# Nanobody mutations against Sorangium holo-[acyl-carrier-protein] synthase

The target is holo-[acyl-carrier-protein] synthase from Sorangium, an enzyme that attaches phosphopantetheine to acyl carrier proteins. The site spans helices, strands and a loop, and mixes aromatic side chains with charged ones.

Target sequence: MILGIGIDVCGIGRMEEALARWGERFWERVLSEPERRSLAHRVDRATALAGRFAAKEAVVKAMAGAPGVSWHHLEVRGAPRMPPTMALHGPARALAERMGVQRVHLSITHDAGVAAAVAILEGDGESRSPTEEDEDGESRSSSEEDEDGESRSSLDEGKERS

Starting nanobody: EVQLVESGGGLVQAGGSLGLSCSASGLPVDFAINGWYRQAPGKQREFVARIDFFGSTNYADTVKGRFTISRDNAKNTVYLQMNSLKPEDTAVYYCSSESPASGEYWGQGTLVTVSS

Modelled complex:
């Protein structure tokens, strides 16, 4: 069953401003080390950051605000030709466990100066026994590819350019 | 939705201490710059304290050395410890949260009254 849905939009210009204001410290604050490695080749860093920022915010909304969660507890993972996924660590994994979440679905896109992300939490609708969670702390990620999984949206849906 | 709820306000004698709390929901406090502002009767709202993404703090000159801002990520709460209180510290205290993506959020305020 669906246990939560979150959607978020993040202005690419806002991420440019944040990077200008706080520099590399902000990049490292928001993105885990594996995420930074997977994005190291990107020249469009503000766009890439906006997508990850929106994805993490969407998951936070889907978890009803995710109290106690930090940025690195939410890790976007990509795979070639696969939708991105979210690996949950620490307090985020614990919260997902209490909610009964078994899978996190993501979709990330950008167009028209914004990045957007949708998160869907799927599971049983009740917390599992505390003894059911794995010792490694990993969520049920469906991907381990290095692709960032970000896609450009199909063009403007709001215009009658057809 | 993001909500901020202040608590801990009340009446205290000059020279005393008081701790304020700001309970956040809808957004982890670790995702934002958190601050405290105050508004005295008949005056404009003024800055009191701020803690940034990296834990660096900043204070208004009028409270430096007496007030301490902190946050507890596990409790999703921001604190303002106020020591050596003066009658001039009497105000409604507001907590704030600024997210680069979501903008700025404010609590409803809590009244602190410092009697002579």

All structures and binding effects here are computed, not measured, and may be mistaken. Numbering runs sequentially along each chain rather than following an antibody scheme. Each round mutates the parent, the best binder so far.

## Round 1: D30K and S99K

For the D30K/S99K variant, predicted affinity declines sharply. In the parent, CDR1's D30 forms a salt bridge with target R29, while CDR3's S99 lies near target R14. Lysines may be repelled by these arginines, but the variant has no reliable pose to confirm this.

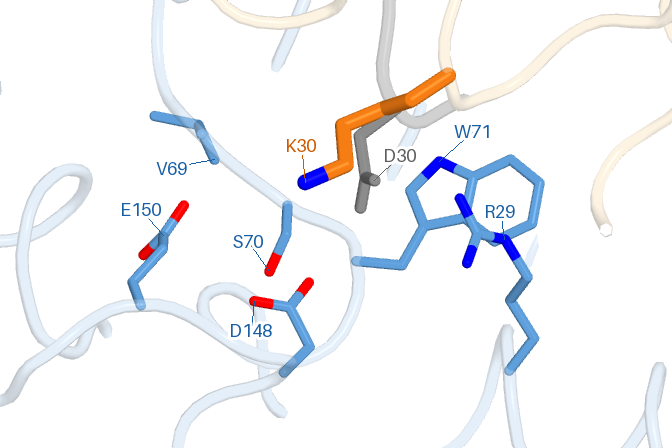
D30K beside target R29, V69, S70 and W71, with the old side chain gray, the new one orange and target residues blue. Here and below, any dashes link polar atoms that lie close in one sampled model; only those that persist from model to model count as bonds in the text.

## Round 2: P28L and A101T

Versus the parent, P28L/A101T is predicted to bind about equally well. L28 adds packing on target A66, and T101 on target M15. Elsewhere, binder D30 and N76 lose interactions with target S70 and P67, possibly offsetting the gains. Neither mutation is kept.

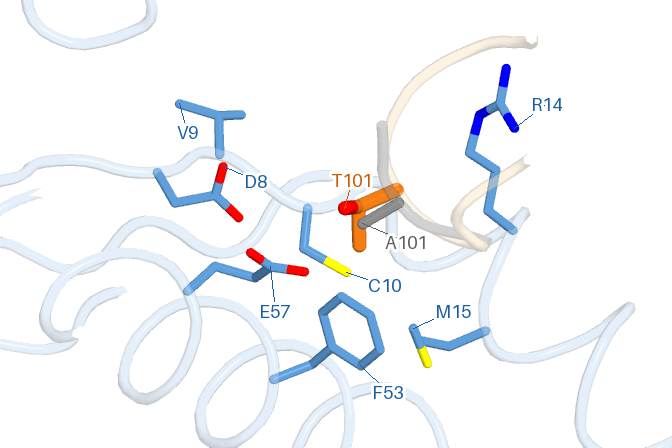
A101T with target C10, M15 and F53.

## Round 3: D30P and F54H

Model output for D30P/F54H: severely impaired binding. No dependable pose emerges. Proline constrains CDR1 and removes a backbone NH, while histidine is more polar than F54, which rests against target W22, R25 and R29. Either could be responsible.

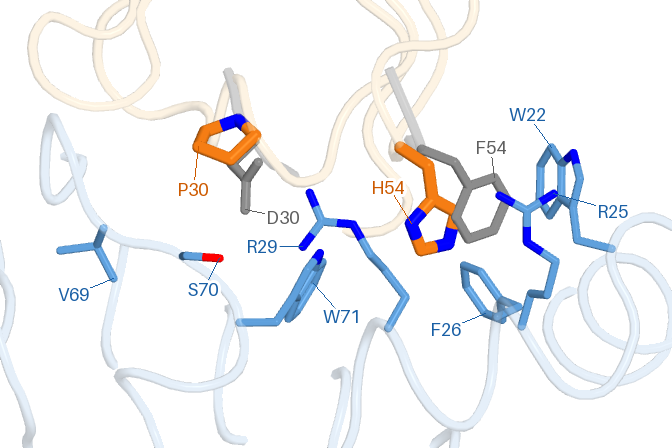
F54H and D30P, overlaid on the parent's pose, with target W22, R25, R29 and S70.

## Round 4: F31Y and S99E

With F31Y/S99E, the binder likely ranks far below the parent, and its placement is uncertain. Tyrosine brings a hydroxyl to where F31 packs among target V60, S70, W71 and L74. Glutamate puts a negative charge near target E57. Both are plausible mismatches.

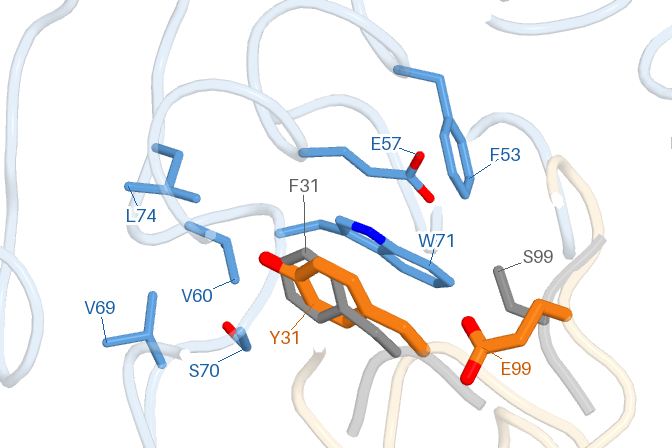
F31Y and S99E with target E57, V60, W71 and L74.

## Round 5: G26Q and D30R

For the G26Q/D30R variant, computed affinity declines. R30 trades the salt bridge with target R29 for hydrogen bonds to the target backbone at G65, A66 and V69. Position 26 only grazes the target either way, so an unwelcome positive charge at 30 is the likelier cause.

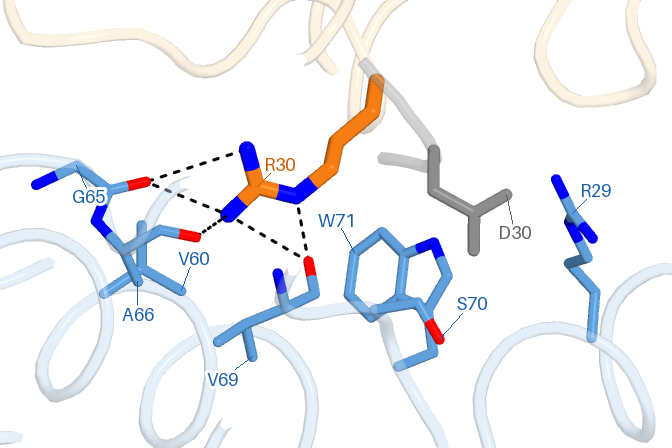
D30R with target R29, G65, A66 and V69.

## Round 6: E98P and S99D

Versus the parent, E98P/S99D is expected to bind much worse, with no trustworthy pose. E98 has no stable target contact, but proline could distort CDR3. Aspartate at 99 may be repelled by target E57.

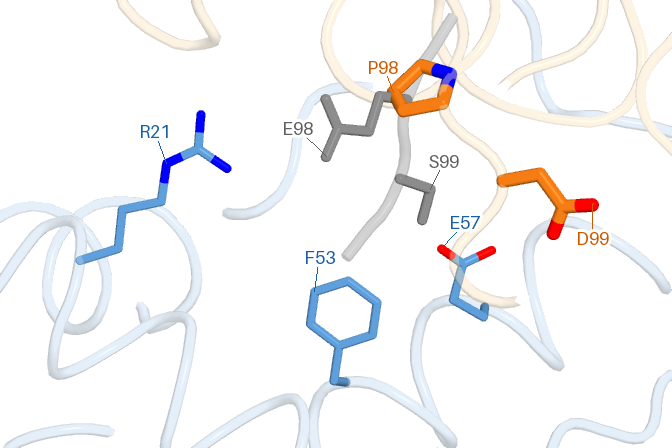
S99D and E98P, overlaid on the parent's pose, with target R21, F53 and E57.

## Round 7: L27V and F31V

Model output for L27V/F31V: greatly impaired binding. The variant cannot be placed reliably. L27 only brushes the target, whereas F31 packs against target V60, W71 and L74, so valine may be too small to fill that pocket.

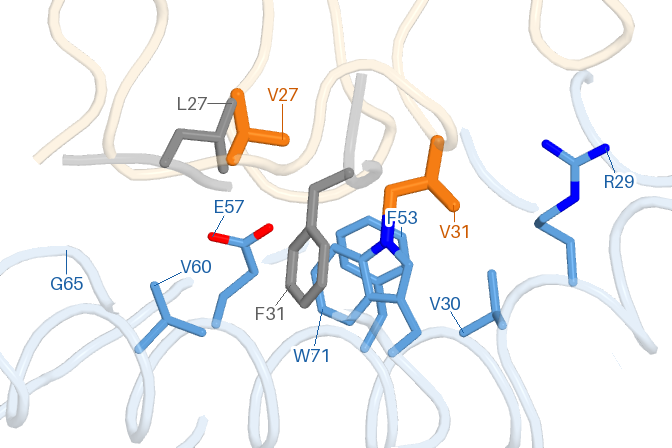
F31V and L27V with target E57, V60, G65 and W71.

## Round 8: F53L and A101D

With F53L/A101D, the binder likely ranks below the parent. L53 still packs on target W22 and F26 but loses a backbone hydrogen bond to target R29. D101 gives up alanine's packing on target C10 and F53, a nonpolar patch that probably disfavors charge.

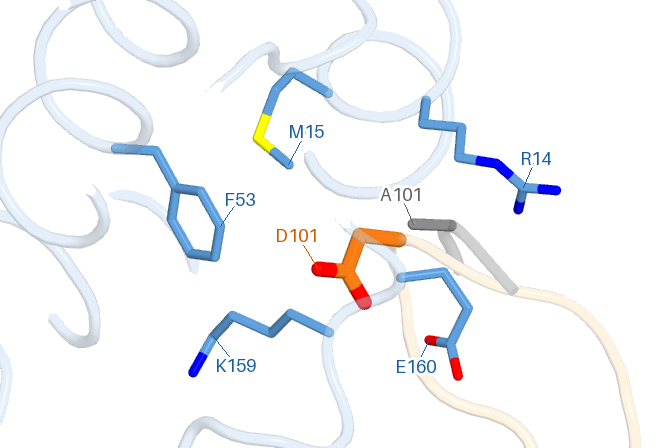
A101D, with the parent overlaid on the new pose, near target R14, M15 and F53.

## Round 9: L27R and D30T

For the L27R/D30T variant, predicted affinity holds steady. Position 27 stays marginal. T30 replaces aspartate's bonds to target R29 and S70 with hydrogen bonds to target V69 and W71, while CDR3 contacts rearrange. The salt bridge thus looks replaceable. The starting design remains the parent.

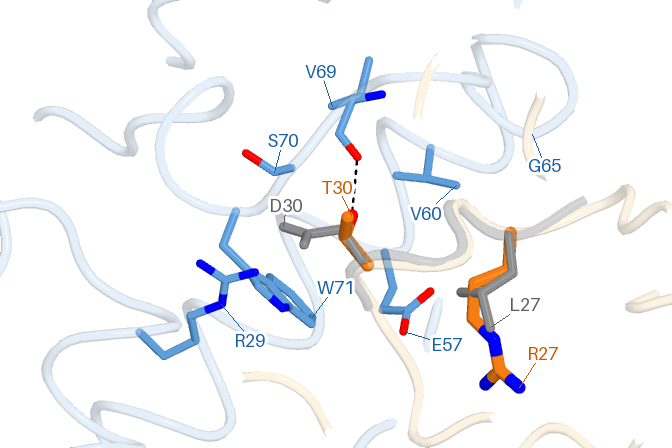
D30T and L27R with target R29, E57, V69 and W71.

## Round 10: F31W and S99N

Versus the parent, F31W/S99N is predicted to bind better. W31 retains phenylalanine's packing, extends it to target K56 and E57, and hydrogen-bonds to the backbone of target V69. N99 bonds to target E57, which serine hardly reaches.

The larger ring and neutral amide may both help, although D30 loses its hydrogen bonds to target R29 and S70. Both mutations carry forward.

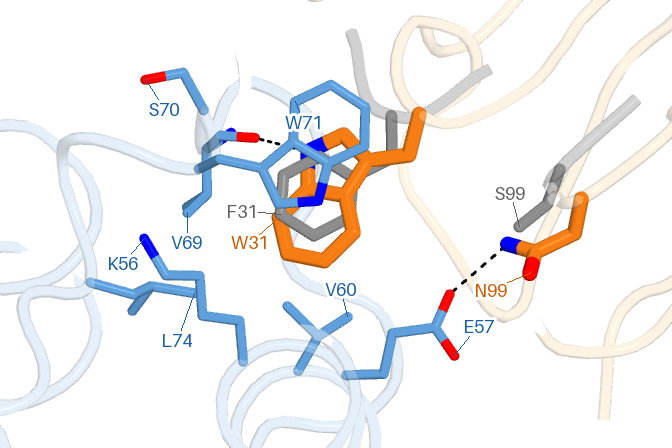
F31W and S99N with target K56, E57, V60, V69 and W71.

## Round 11: D52T and P100Y

Model output for D52T/P100Y: strongly impaired binding, without a convincing pose. D52 only skims target W22, but P100 packs on target F26 and F53. Tyrosine may be too bulky there, or CDR3 may need proline's rigidity.

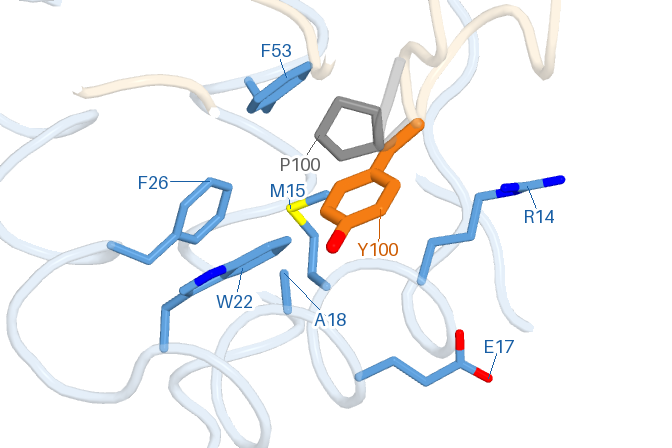
P100Y, overlaid on the parent's pose, with target R14, W22, F26 and F53.

## Round 12: L27D and F53L

With L27D/F53L, the binder likely ranks below the parent. It adopts a different pose. D27 loses leucine's packing on target E57 and V60, and L53 leaves target W22, F26 and W71 for target R14 and F53. Charge repulsion at 27 and the missing ring at 53 could each contribute.

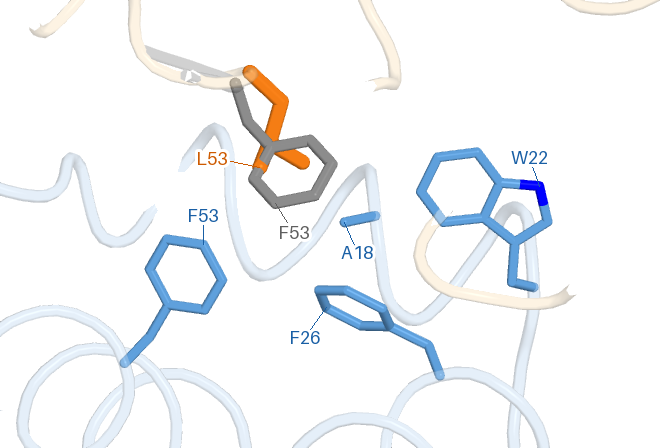
F53L, with the parent overlaid on the new pose, near target W22, F26 and F53.

## Round 13: P28S and F54L

For the P28S/F54L variant, modelled affinity falls steeply, and the pose is unresolved. The parent's P28 makes little contact, while F54 lies against target W22, R25, F26 and R29. Leucine lacks the flat face that probably suits these rings and arginines, and serine may also loosen CDR1.

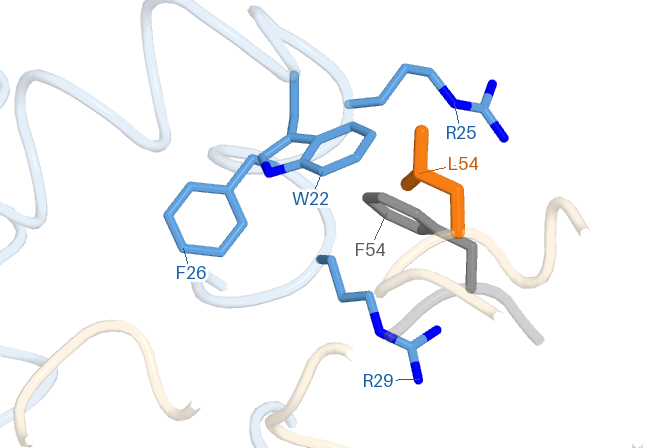
F54L with target W22, R25, F26 and R29.

## Round 14: D30G and S102H

Versus the parent, D30G/S102H is expected to bind better. Where S102 merely brushes target R14, H102 hydrogen-bonds to target D8 and E57. G30 gives up the salt bridge with target R29. The new bonds may outweigh that loss, or glycine may itself relax the loop. Both mutations are kept.

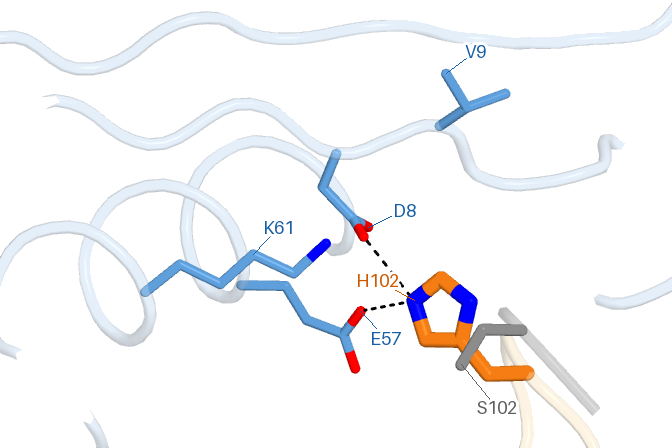
S102H with target D8, V9, E57 and K61.

## Round 15: P28L and S56D

Model output for P28L/S56D: improved binding. Two glancing contacts become firm, as L28 packs on target V60 and A66 and CDR2's D56 forms a salt bridge with target R25. The pose shifts, and binder N76 no longer packs on target P67.

P28L brings no net gain in round 2, which hints that D56 matters, but neither is tested alone. This variant becomes the parent.

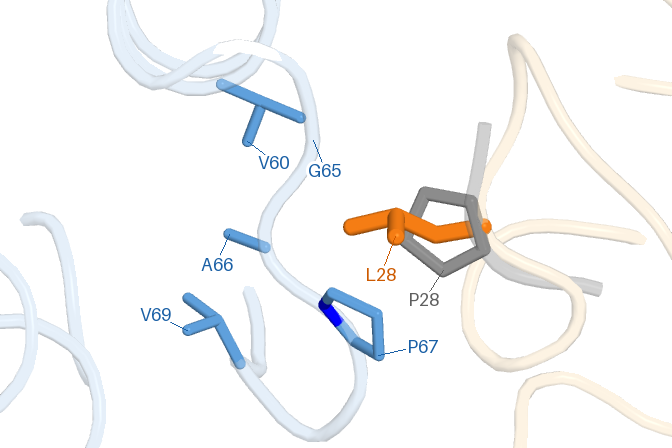
P28L with target V60, A66 and P67.

## Round 16: W31Y and I33L

With W31Y/I33L, the binder likely ranks far below the parent. In a shifted pose, Y31 hydrogen-bonds to target S70 and W71 but loses packing on target K56, E57, V60 and L74. L33 loses isoleucine's contact with target W22. The new polar bonds apparently cannot replace so much packing.

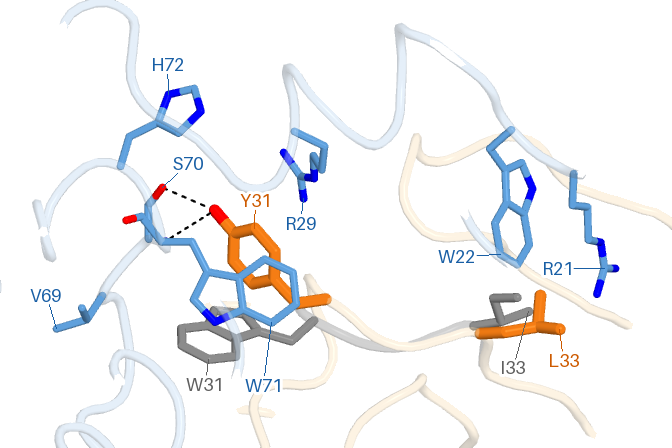
W31Y and I33L with target W22, R29, S70 and W71.

## Round 17: F53Y and G103W

For the F53Y/G103W variant, predicted affinity declines. Y53 keeps phenylalanine's contacts, and W103 packs on target R14, which glycine scarcely meets. CDR3 gains bonds to target R14 and G11, but P100, A101 and H102 lose interactions with target F26, R14 and D8, respectively. These mixed changes do not clearly explain the decline.

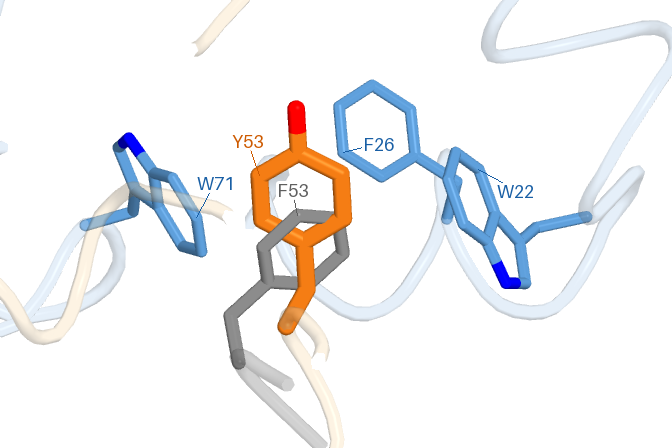
F53Y with target W22, F26 and W71.

## Round 18: L28Y and H102L

Versus the parent, L28Y/H102L is predicted to bind much worse. Y28 keeps leucine's contacts, adds target G65 and P67, and bonds to the backbone of target A66. L102 cannot make histidine's hydrogen bonds to target D8, V9 and E57, which is probably the larger cost.

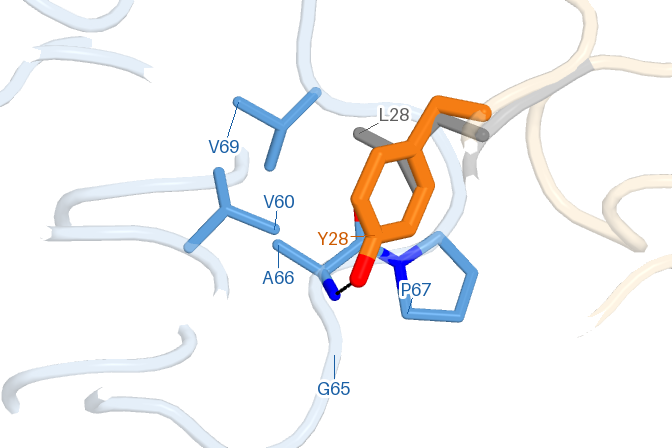
L28Y with target V60, G65, A66 and P67.

## The resulting design

The best design is the round 15 variant, carrying P28L, D30G, F31W, S56D, S99N and S102H. It is predicted to bind far better than the starting nanobody, with a confidently modelled interface.

Final nanobody: EVQLVESGGGLVQAGGSLGLSCSASGLLVGWAINGWYRQAPGKQREFVARIDFFGDTNYADTVKGRFTISRDNAKNTVYLQMNSLKPEDTAVYYCSSENPAHGEYWGQGTLVTVSS

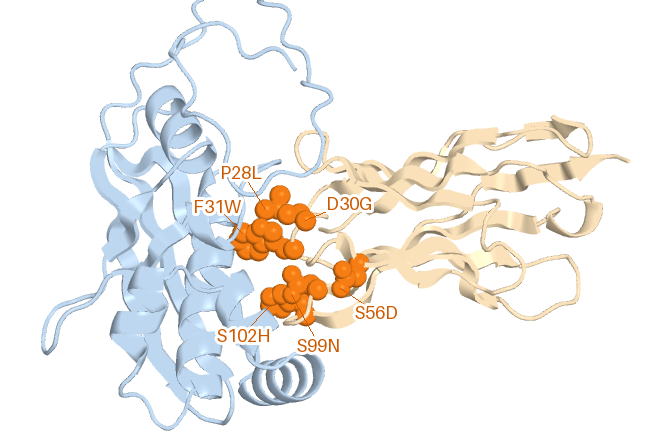
The whole final complex, with the target pale blue, the binder pale orange and mutated side chains as orange spheres.

## What this target wants

The predictions favor an aromatic core on the binder: tryptophan at 31 against target V60, W71 and L74, and phenylalanines at 53 and 54 against target W22 and F26. Binder L28 and I33 add aliphatic packing, while compact P100 and A101 cover target F53.

Around this core, they favor matched polar groups: asparagine at 99 for target E57, histidine at 102 for target D8 and E57, and aspartate at 56 for target R25. Binder position 30 can do without its salt bridge.

They disfavor charge at binder positions 99 and 101, lysine, arginine or proline at 30, tyrosine or valine at 31, and replacing F53, F54, P100 or H102. Because all mutations come in pairs, these single-position preferences remain inferences.